# Substitutions in a nanobody designed against a DUF5348 protein

The target was a DUF5348 domain-containing protein from Bacillaceae, possibly just one domain of it.

Target sequence: MKNSEGNFDDMPVGEIISYEHFLYLLDTGREIEFYFNNKEYFIGHHKEGRVLWQKQIQLSDYYNGDNRILLDTFKIESVTLRELINKEHLKISTVF

Starting nanobody, numbered sequentially along the chain: QVQLQESGGGLVQAGGSLRLSCTVSGRTFSDYVMGWFRQAAGKGREFVAAMRWKVGRTYHTDSVKGRFTISKDSAKNTMYLQMNSLKPEDTAVYYCAHSGSGYPSRSPDRYDNWGQGTQVTVSS

Predicted complex (target, then binder):
Amino acid sequence: MKNSEGNFDDMPVGEIISYEHFLYLLDTGREIEFYFNNKEYFIGHHKEGRVLWQKQIQLSDYYNGDNRILLDTFKIESVTLRELINKEHLKISTVF
Amino acid sequence: QVQLQESGGGLVQAGGSLRLSCTVSGRTFSDYVMGWFRQAAGKGREFVAAMRWKVGRTYHTDSVKGRFTISKDSAKNTMYLQMNSLKPEDTAVYYCAHSGSGYPSRSPDRYDNWGQGTQVTVSS
């Protein structure tokens, strides 16, 4: 497995990125905006933990544990984020 | 350690402009983040804009894009928020904020230091 953690771009705007890359961004504390089916979603990083938003609509509970579990738990249209990432359905908008 | 001092707030008519300033003292060695937040009466603090200080990369919330511009004067250790085409819904206390993390956040609890705030009131 290649170690790409030190080479990941701060602004992969408009890119489809790997699960490992997405996980790296979360593990380093970043907040991520991305598109799925032409709608924009946001994974925030609050004091209570991480939470998934569509605009002002909260789509998940707050979660403050392992980001691998987060990606297996947070869902859009009943599909986990991990599955959406692995099927290349998410396109990065902004990384904070 | 880090101290923030805001200025530039006031009363302005809708469509008008204001420029807020935030002077920073006690800088760190690493890259850091400066941000603008606002708080309308009865609401929580809302992200407005942020900048990674050394690299100069900027971020704005959608509701202010095209109207507000964050900038800096590194020689004066001062961050600015130029606010144009002001609307009554922009009325709020505006805060500058500092984080030593090197990456911006839309969440106010990720910022380490805050100014005392400056009132912006936009009349119709």
């Amino acid at each position: 497995m290649k170690n790409s953690e030190g080479n990941f771009d701060d602004m992969p705007v408009g890119e489809i990125i790997s699960y490992e890359h997405f996980l790296y961004l979360l593990d380093t504390g970043r907040e991520i905006e991305f598109y799925f089916n032409n709608k924009e979603y946001f994974i925030g990083h609050h004091k209570e933990g991480r939470v998934l938003w569509q605009k002002q609509i909260q789509l998940s509970d707050y979660y403050n544990g392992d980001n691998r579990i987060l990606l297996d738990t947070f869902k859009i249209e009943s599909v986990t984020l991990r599955e959406l990432i692995n099927k290349e359905h998410l396109k990065i908008s902004t990384v904070f | 350690q880090v101290q923030l001092q805001e200025s530039g707030g006031g009363l302005v008519q809708a469509g008008g402009s204001l420029r807020l300033s935030c002077t920073v003292s006690g800088r760190t060695f690493s890259d850091y983040v400066m941000g603008w937040f606002r708080q309308a009466a009865g609401k929580g603090r809302e992200f407005v804009a942020a900048m990674r200080w050394k690299v100069g990369r900027t971020y704005h919330t959608d509701s202010v894009k095209g109207r507000f511009t964050i900038s800096k004067d590194s020689a004066k250790n001062t961050m600015y928020l130029q606010m144009n085409s002001l609307k009554p819904e922009d009325t709020a206390v505006y805060y500058c904020a500092h984080s030593g993390s090197g990456y911006p956040s839309r969440s106010p609890d990720r910022y380490d230091n805050w100014g005392q705030g400056t009132q912006v009131t936009v009349s119709s």

All the structures and outcomes here were predicted by computer, and none was tested in the laboratory.

## S107D

Our first mutant, S107D, had lower predicted affinity than the starting design. Ser107, in the nanobody's CDR3 loop, had hydrogen-bonded to the target's Glu31, His46 and the backbone of His45. With aspartate, no reliable binding pose emerged, plausibly because a hydroxyl can donate a hydrogen bond to Glu31 whereas a carboxylate repels it. The starting sequence remained the working design.

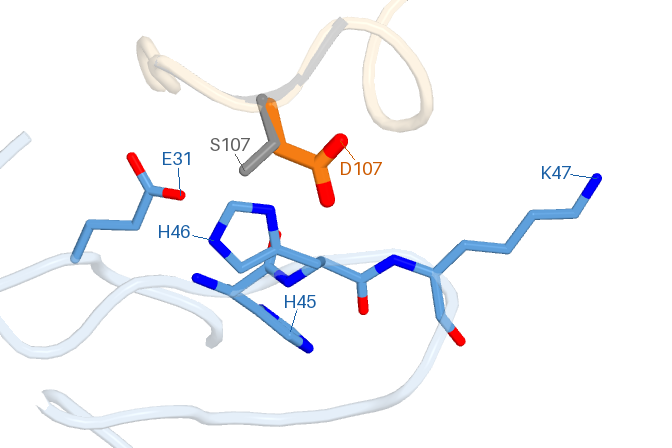
S107D overlaid on the earlier pose, with the old side chain gray, the new one orange, and target residues Glu31, His45, His46 and Lys47 blue. Here and below, any dashes link polar atoms that lie close in one sampled model; the description keeps to bonds found in a majority of the models.

## Y59H/S105A

Next came Y59H/S105A, which scored below the working design. Tyr59 in CDR2 had rested against the target's Phe96, and Ser105 in CDR3 had hydrogen-bonded to the target's Glu31. The mutant shrank the ring and removed the hydroxyl, and it could not be placed with confidence. We could not tell which substitution was responsible, and neither was kept.

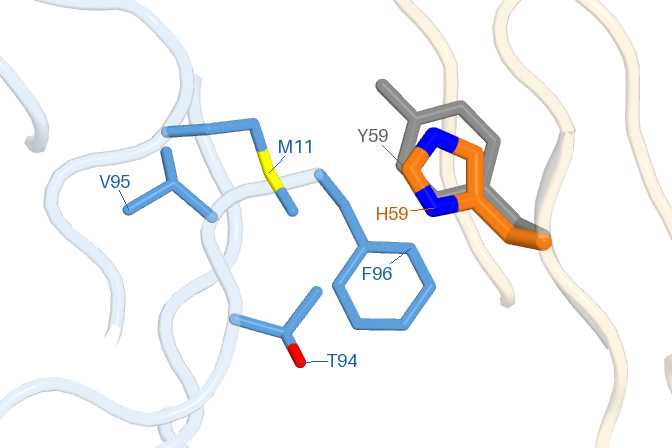
Y59H overlaid on the earlier pose, near target residues Met11, Thr94, Val95 and Phe96.

## Y103D/S107Y

Y103D/S107Y was predicted to destabilize the complex. It removed the CDR3 ring that lay against the target's Arg30 and put a large ring in place of the small Ser107. Aspartate might seem a natural partner for arginine, but the pose became uncertain. Lost packing at 103 or crowding at 107 could each account for that.

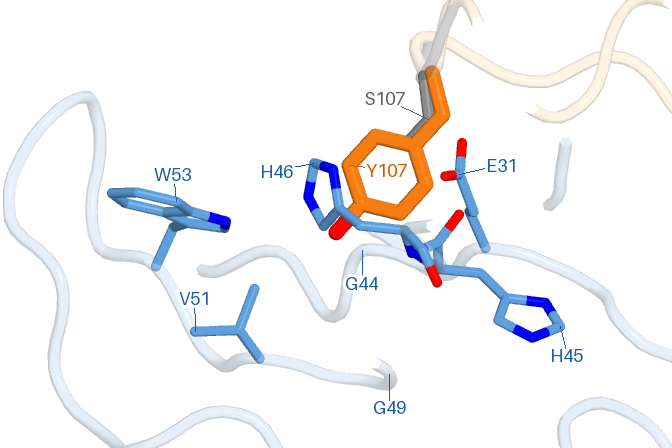
S107Y overlaid on the earlier pose, near target residues Glu31, Gly44, His45 and His46.

## R106G/D109N

With R106G/D109N, both in CDR3, predicted affinity was about unchanged, although the nanobody sat differently. Arg106 had formed a salt bridge with the target's Glu33, packed against its Phe42 and Phe96, and made a backbone hydrogen bond to its Glu31. Asp109 had leaned on the target's His46 and Lys47, hydrogen-bonding to the Lys47 backbone.

In the new pose, Gly106 bonded through its backbone to the target's Glu33 and Thr94, while Asn109 only grazed the target's Tyr35 and Glu40. A similar outcome therefore did not show that the old side chains were dispensable in the original pose. The working design stayed as it was.

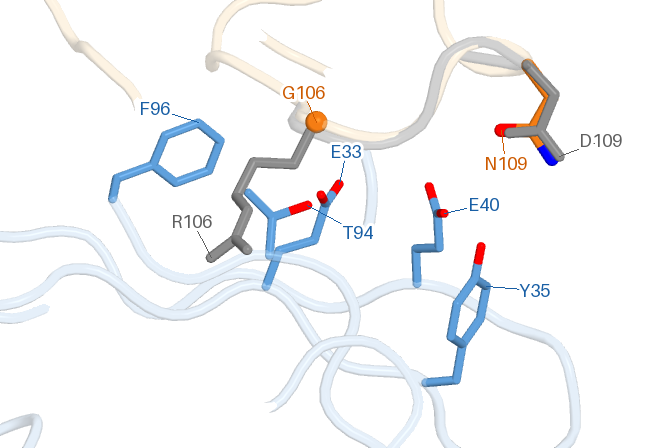
R106G/D109N with the old binder overlaid on the new pose, near target residues Glu33, Tyr35, Glu40, Thr94 and Phe96.

## Y103D/P104F

Predicted affinity fell with Y103D/P104F. Tyr103 again gave up its ring beside the target's Arg30, while Pro104, which had touched the target's Phe96, became a much larger aromatic residue. No dependable pose was found. Both mutants carrying Asp103 had now lost ground, suggesting that an opposite charge did not replace the tyrosine's packing, though neither tested it alone.

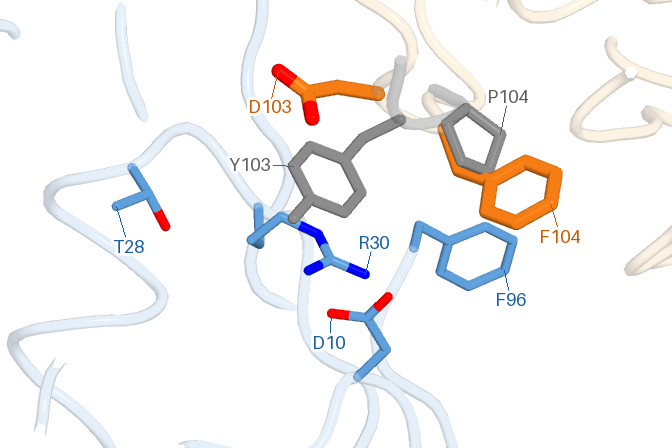
Y103D/P104F overlaid on the earlier pose, near target residues Asp10, Thr28, Arg30 and Phe96.

## P104L/S107V

The mutant P104L/S107V scored above the working design. Leu104 kept proline's contact with the target's Phe96. Val107 gave up serine's hydrogen bonds and instead packed against the target's Glu31, Phe42 and His46. Elsewhere, the nanobody's framework residue Phe47 lost touch with Phe96.

Although serine's bonds had looked valuable, this site apparently also suited a compact, nonpolar side chain. The credit could not be divided between the substitutions, and both entered the working design.

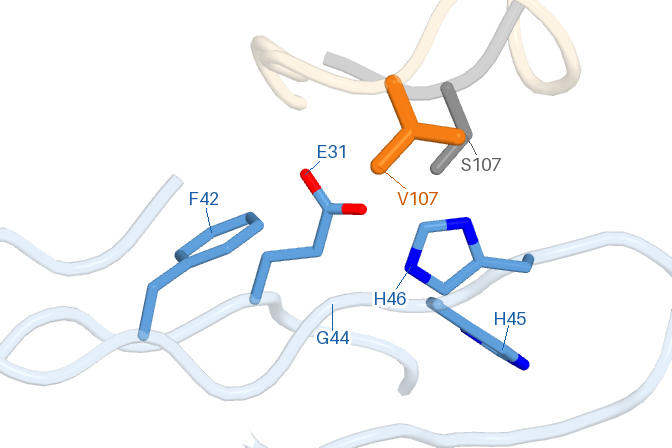
S107V among target residues Glu31, Phe42, Gly44, His45 and His46.

## Y59H

Y59H, now on its own, gave much higher predicted affinity. In the working design, Tyr59 had come to lie against the target's Thr94. Histidine reached both Thr94 and Phe96, and the nanobody's Phe47 regained its contact with Phe96. The smaller ring may have let these residues settle together around the end of the target chain.

The same substitution had been part of a losing mutant earlier, with S105A and the original CDR3, so its setting seemed to matter. This time it was carried forward.

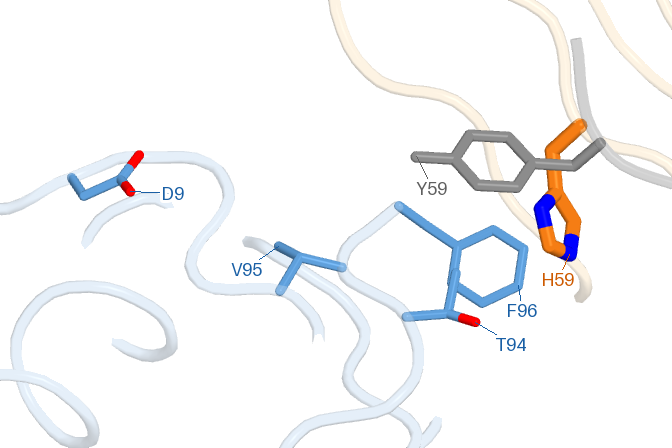
Y59H beside target residues Asp9, Thr94, Val95 and Phe96.

## D31N

In CDR1, the substitution D31N lowered predicted affinity. Neither the nanobody's aspartate nor the asparagine replacing it made any lasting contact with the target. The contacts did not explain this result, and Asp31 stayed.

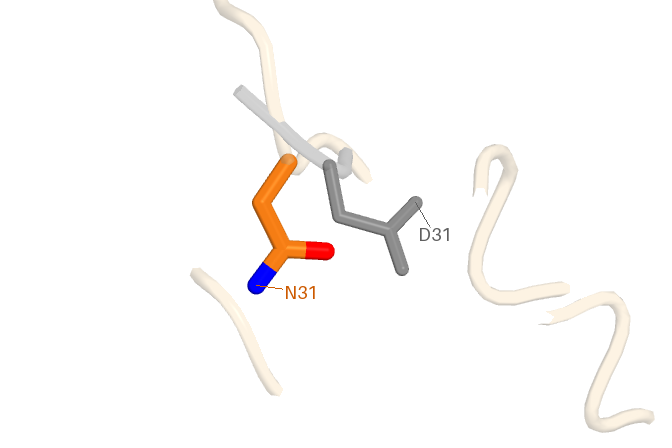
D31N, with no target residue close enough to be drawn.

## Y103V/S105Y

Y103V/S105Y scored far below the working design. Valine offered much less surface than Tyr103 had laid against the target's Arg30, and a bulky ring replaced the serine bonded to the target's Glu31. The nanobody no longer had a well-defined pose. The loop may have needed its ring at 103, a small residue at 105, or both.

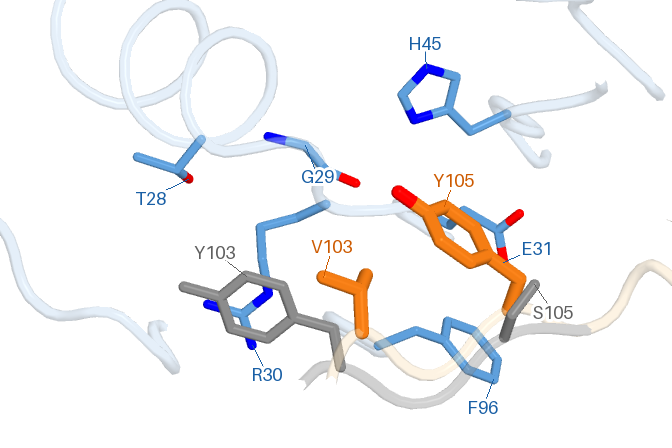
Y103V/S105Y overlaid on the earlier pose, near target residues Thr28, Arg30, Glu31, His45 and Phe96.

## R106V/V107H

For R106V/V107H, the prediction was a strongly destabilized complex. Valine at 106 could neither form arginine's salt bridge with the target's Glu33 nor match its reach along the target's Phe42 and Phe96. Histidine put a ring where Val107 had fitted against the target's Glu31, Phe42 and His46. No convincing pose remained, as with the earlier mutant bearing a ring at 107, though either substitution could have been the cause.

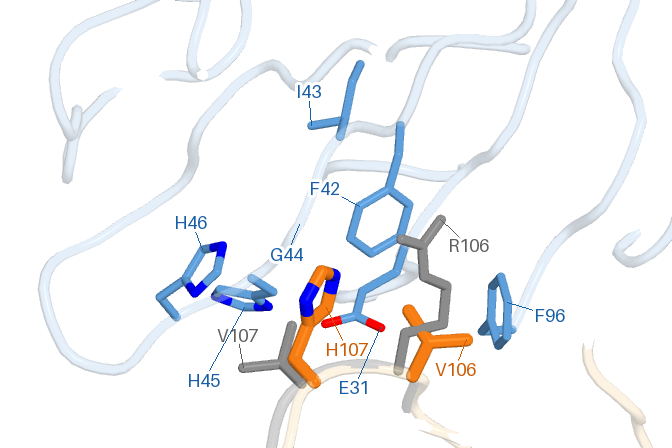
R106V/V107H overlaid on the earlier pose, near target residues Glu31, Phe42, His45, His46 and Phe96.

## R52N/S105A

R52N/S105A was predicted to stabilize the complex. Position 52, in CDR2, had no steady contact with the target before or after. Ala105 lost serine's hydrogen bond to the target's Glu31 and only brushed Glu31 and Phe96. However, the nanobody's Val107 gained a backbone hydrogen bond to Glu31 and new packing against the target's Gly44.

One reading was that the loop had settled closer, with a backbone bond replacing a side-chain bond. Since S105A had also appeared in a losing mutant and was never tried alone, it could not take the credit. Both substitutions joined the working design.

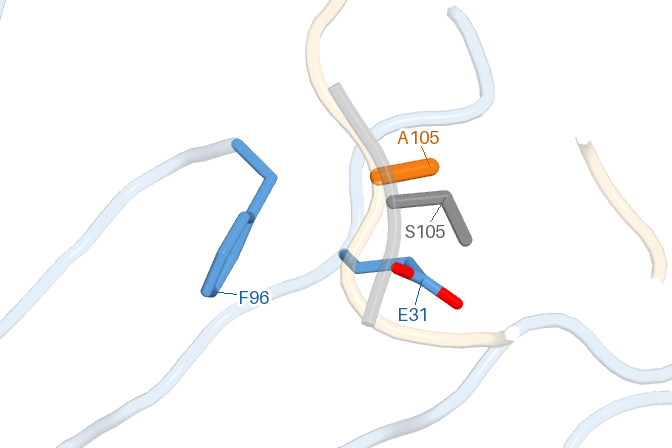
S105A beside target residues Glu31 and Phe96.

## A105M/D109W

Predicted affinity dropped sharply with A105M/D109W. Methionine added length where Ala105 had only skimmed the target. Tryptophan replaced the small aspartate that lay against the target's His46 and Lys47 and bonded to the Lys47 backbone. The pose could not be resolved, perhaps because there was too little room for one or both side chains.

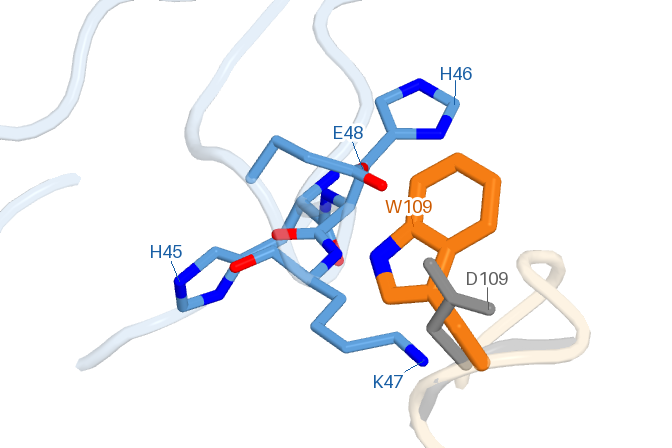
D109W overlaid on the earlier pose, near target residues His45, His46, Lys47 and Glu48.

## L104I/D109E

The chemically conservative pair L104I/D109E scored well below the working design and gave no trustworthy pose. Isoleucine moved the branch point of the side chain that packed against the target's Phe96. Glutamate kept the charge at 109 but added a carbon, which may have spoiled the bond to the target's Lys47 backbone or pushed that charge toward the target's nearby Glu48.

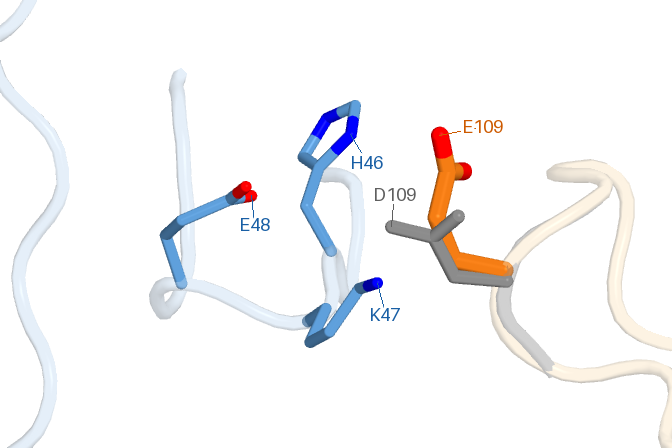
D109E overlaid on the earlier pose, near target residues His46, Lys47 and Glu48.

## D109E/R110H

D109E/R110H also had much lower predicted affinity. Besides lengthening Asp109, it shortened CDR3's Arg110, which in the working design packed against the target's His45 and hydrogen-bonded to its backbone. The placement of the nanobody was again uncertain. Glu109 was common to this mutant and the previous one, which made it a suspect without isolating it.

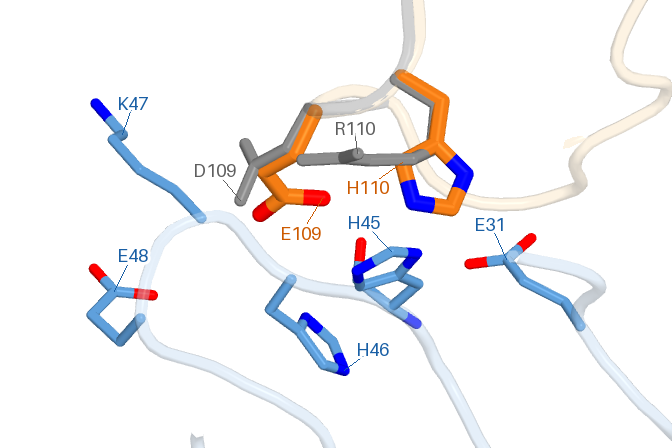
D109E/R110H overlaid on the earlier pose, near target residues Glu31, His45, His46, Lys47 and Glu48.

## R110E

R110E alone was predicted to destabilize the complex severely, and no credible pose was obtained. Glutamate could not donate a hydrogen bond to the target's His45 backbone as arginine had, and it brought negative charge toward an already acidic surface. Either charge or lost reach could have been the problem.

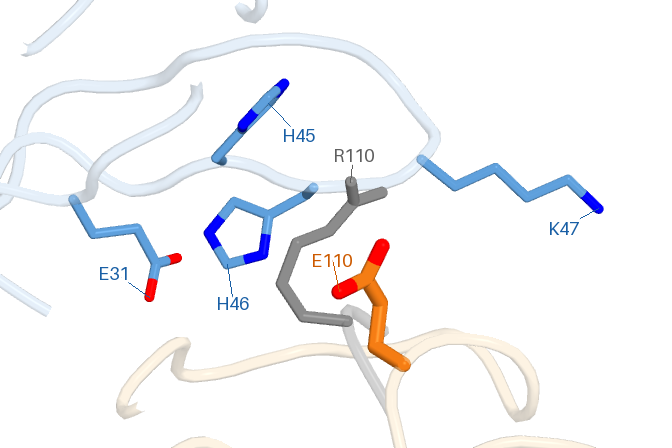
R110E overlaid on the earlier pose, near target residues Glu31, His45, His46 and Lys47.

## R110S

The neutral substitution R110S scored far below the working design. This mutant did have a pose, in which serine made only glancing contact with the target's His45, without arginine's packing or hydrogen bond. Charge reversal was therefore not required for a large predicted loss at this position.

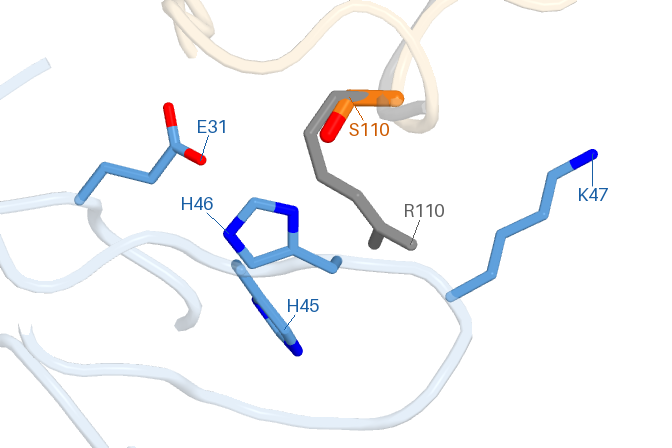
R110S near target residues Glu31, His45, His46 and Lys47.

## R110N

With R110N, predicted affinity was again much lower, and the pose was left in doubt. Asparagine can donate hydrogen bonds, but it was probably too short to lie along the target's His45 and reach its backbone. Taken together, the substitutions at 110 pointed to a need for arginine's length, its positive charge, or both.

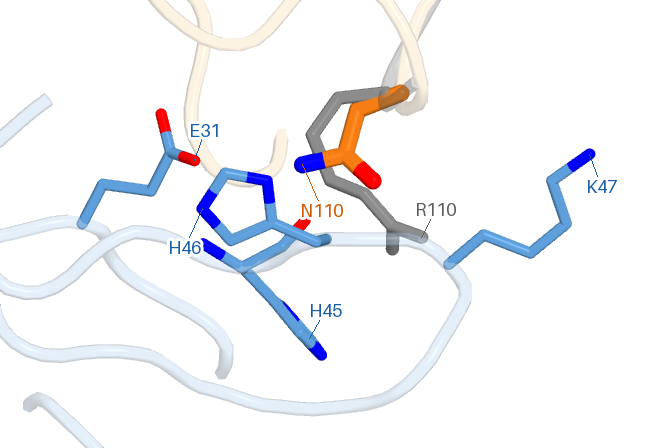
R110N overlaid on the earlier pose, near target residues Glu31, His45, His46 and Lys47.

## R106F

R106F was predicted to destabilize the complex greatly. Phenylalanine might have packed against the target's Phe42 and Phe96 as Arg106 did, but it could not form the salt bridge with the target's Glu33, and no secure pose appeared. This pose seemed to call for a flexible chain with a charged tip. The only replacement that had held level, glycine together with D109N, had bound differently.

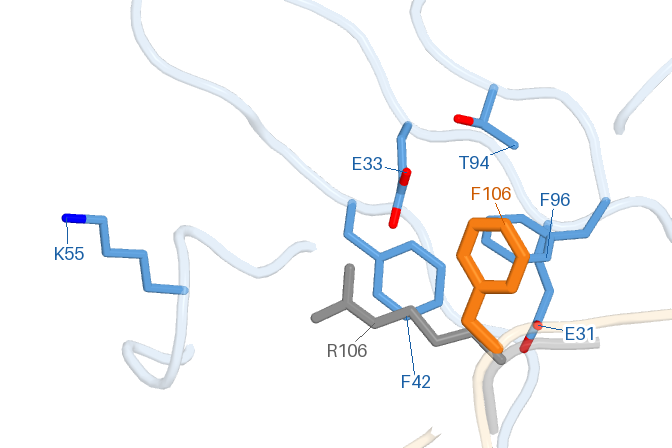
R106F overlaid on the earlier pose, near target residues Glu31, Glu33, Phe42, Thr94 and Phe96.

## The resulting design

The best design overall carried R52N/Y59H/P104L/S105A/S107V. It scored far above the starting nanobody, and its interface was modelled with confidence.

Final sequence: QVQLQESGGGLVQAGGSLRLSCTVSGRTFSDYVMGWFRQAAGKGREFVAAMNWKVGRTHHTDSVKGRFTISKDSAKNTMYLQMNSLKPEDTAVYYCAHSGSGYLARVPDRYDNWGQGTQVTVSS

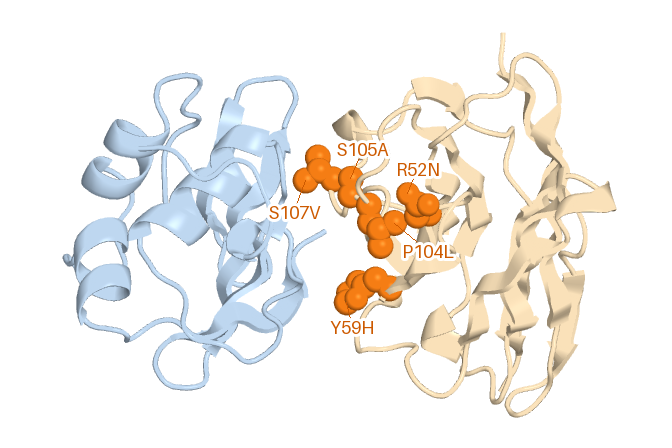
The whole final complex, with the target pale blue, the nanobody pale orange, and the side chains that differ from the start as orange spheres.

## What this target wanted from a binder

The predictions favored an interface carried mainly by CDR3, with two arginines that were costly to replace. Arg106 paired with the target's Glu33 while lying across its Phe42 and Phe96, and Arg110 reached along the target's His45 to its backbone. Between them, the favored residues were a compact, nonpolar Val107 against the target's Glu31, Phe42, Gly44 and His46, and a short Asp109 bonded to the target's Lys47 backbone.

Around the target's Phe96, the predictions favored packing from the nanobody's Phe47, His59 and Leu104, with His59 the clearest single gain once Leu104 and Val107 were present. They also favored a tyrosine at 103 against the target's Arg30 and a small residue at 105, though that evidence came from paired substitutions.

The predictions argued against replacing either arginine in this pose, putting an acid at 107, or changing the nanobody's Asp31 to asparagine. Less directly, they disfavored rings at 107 and larger side chains at 105 and 109.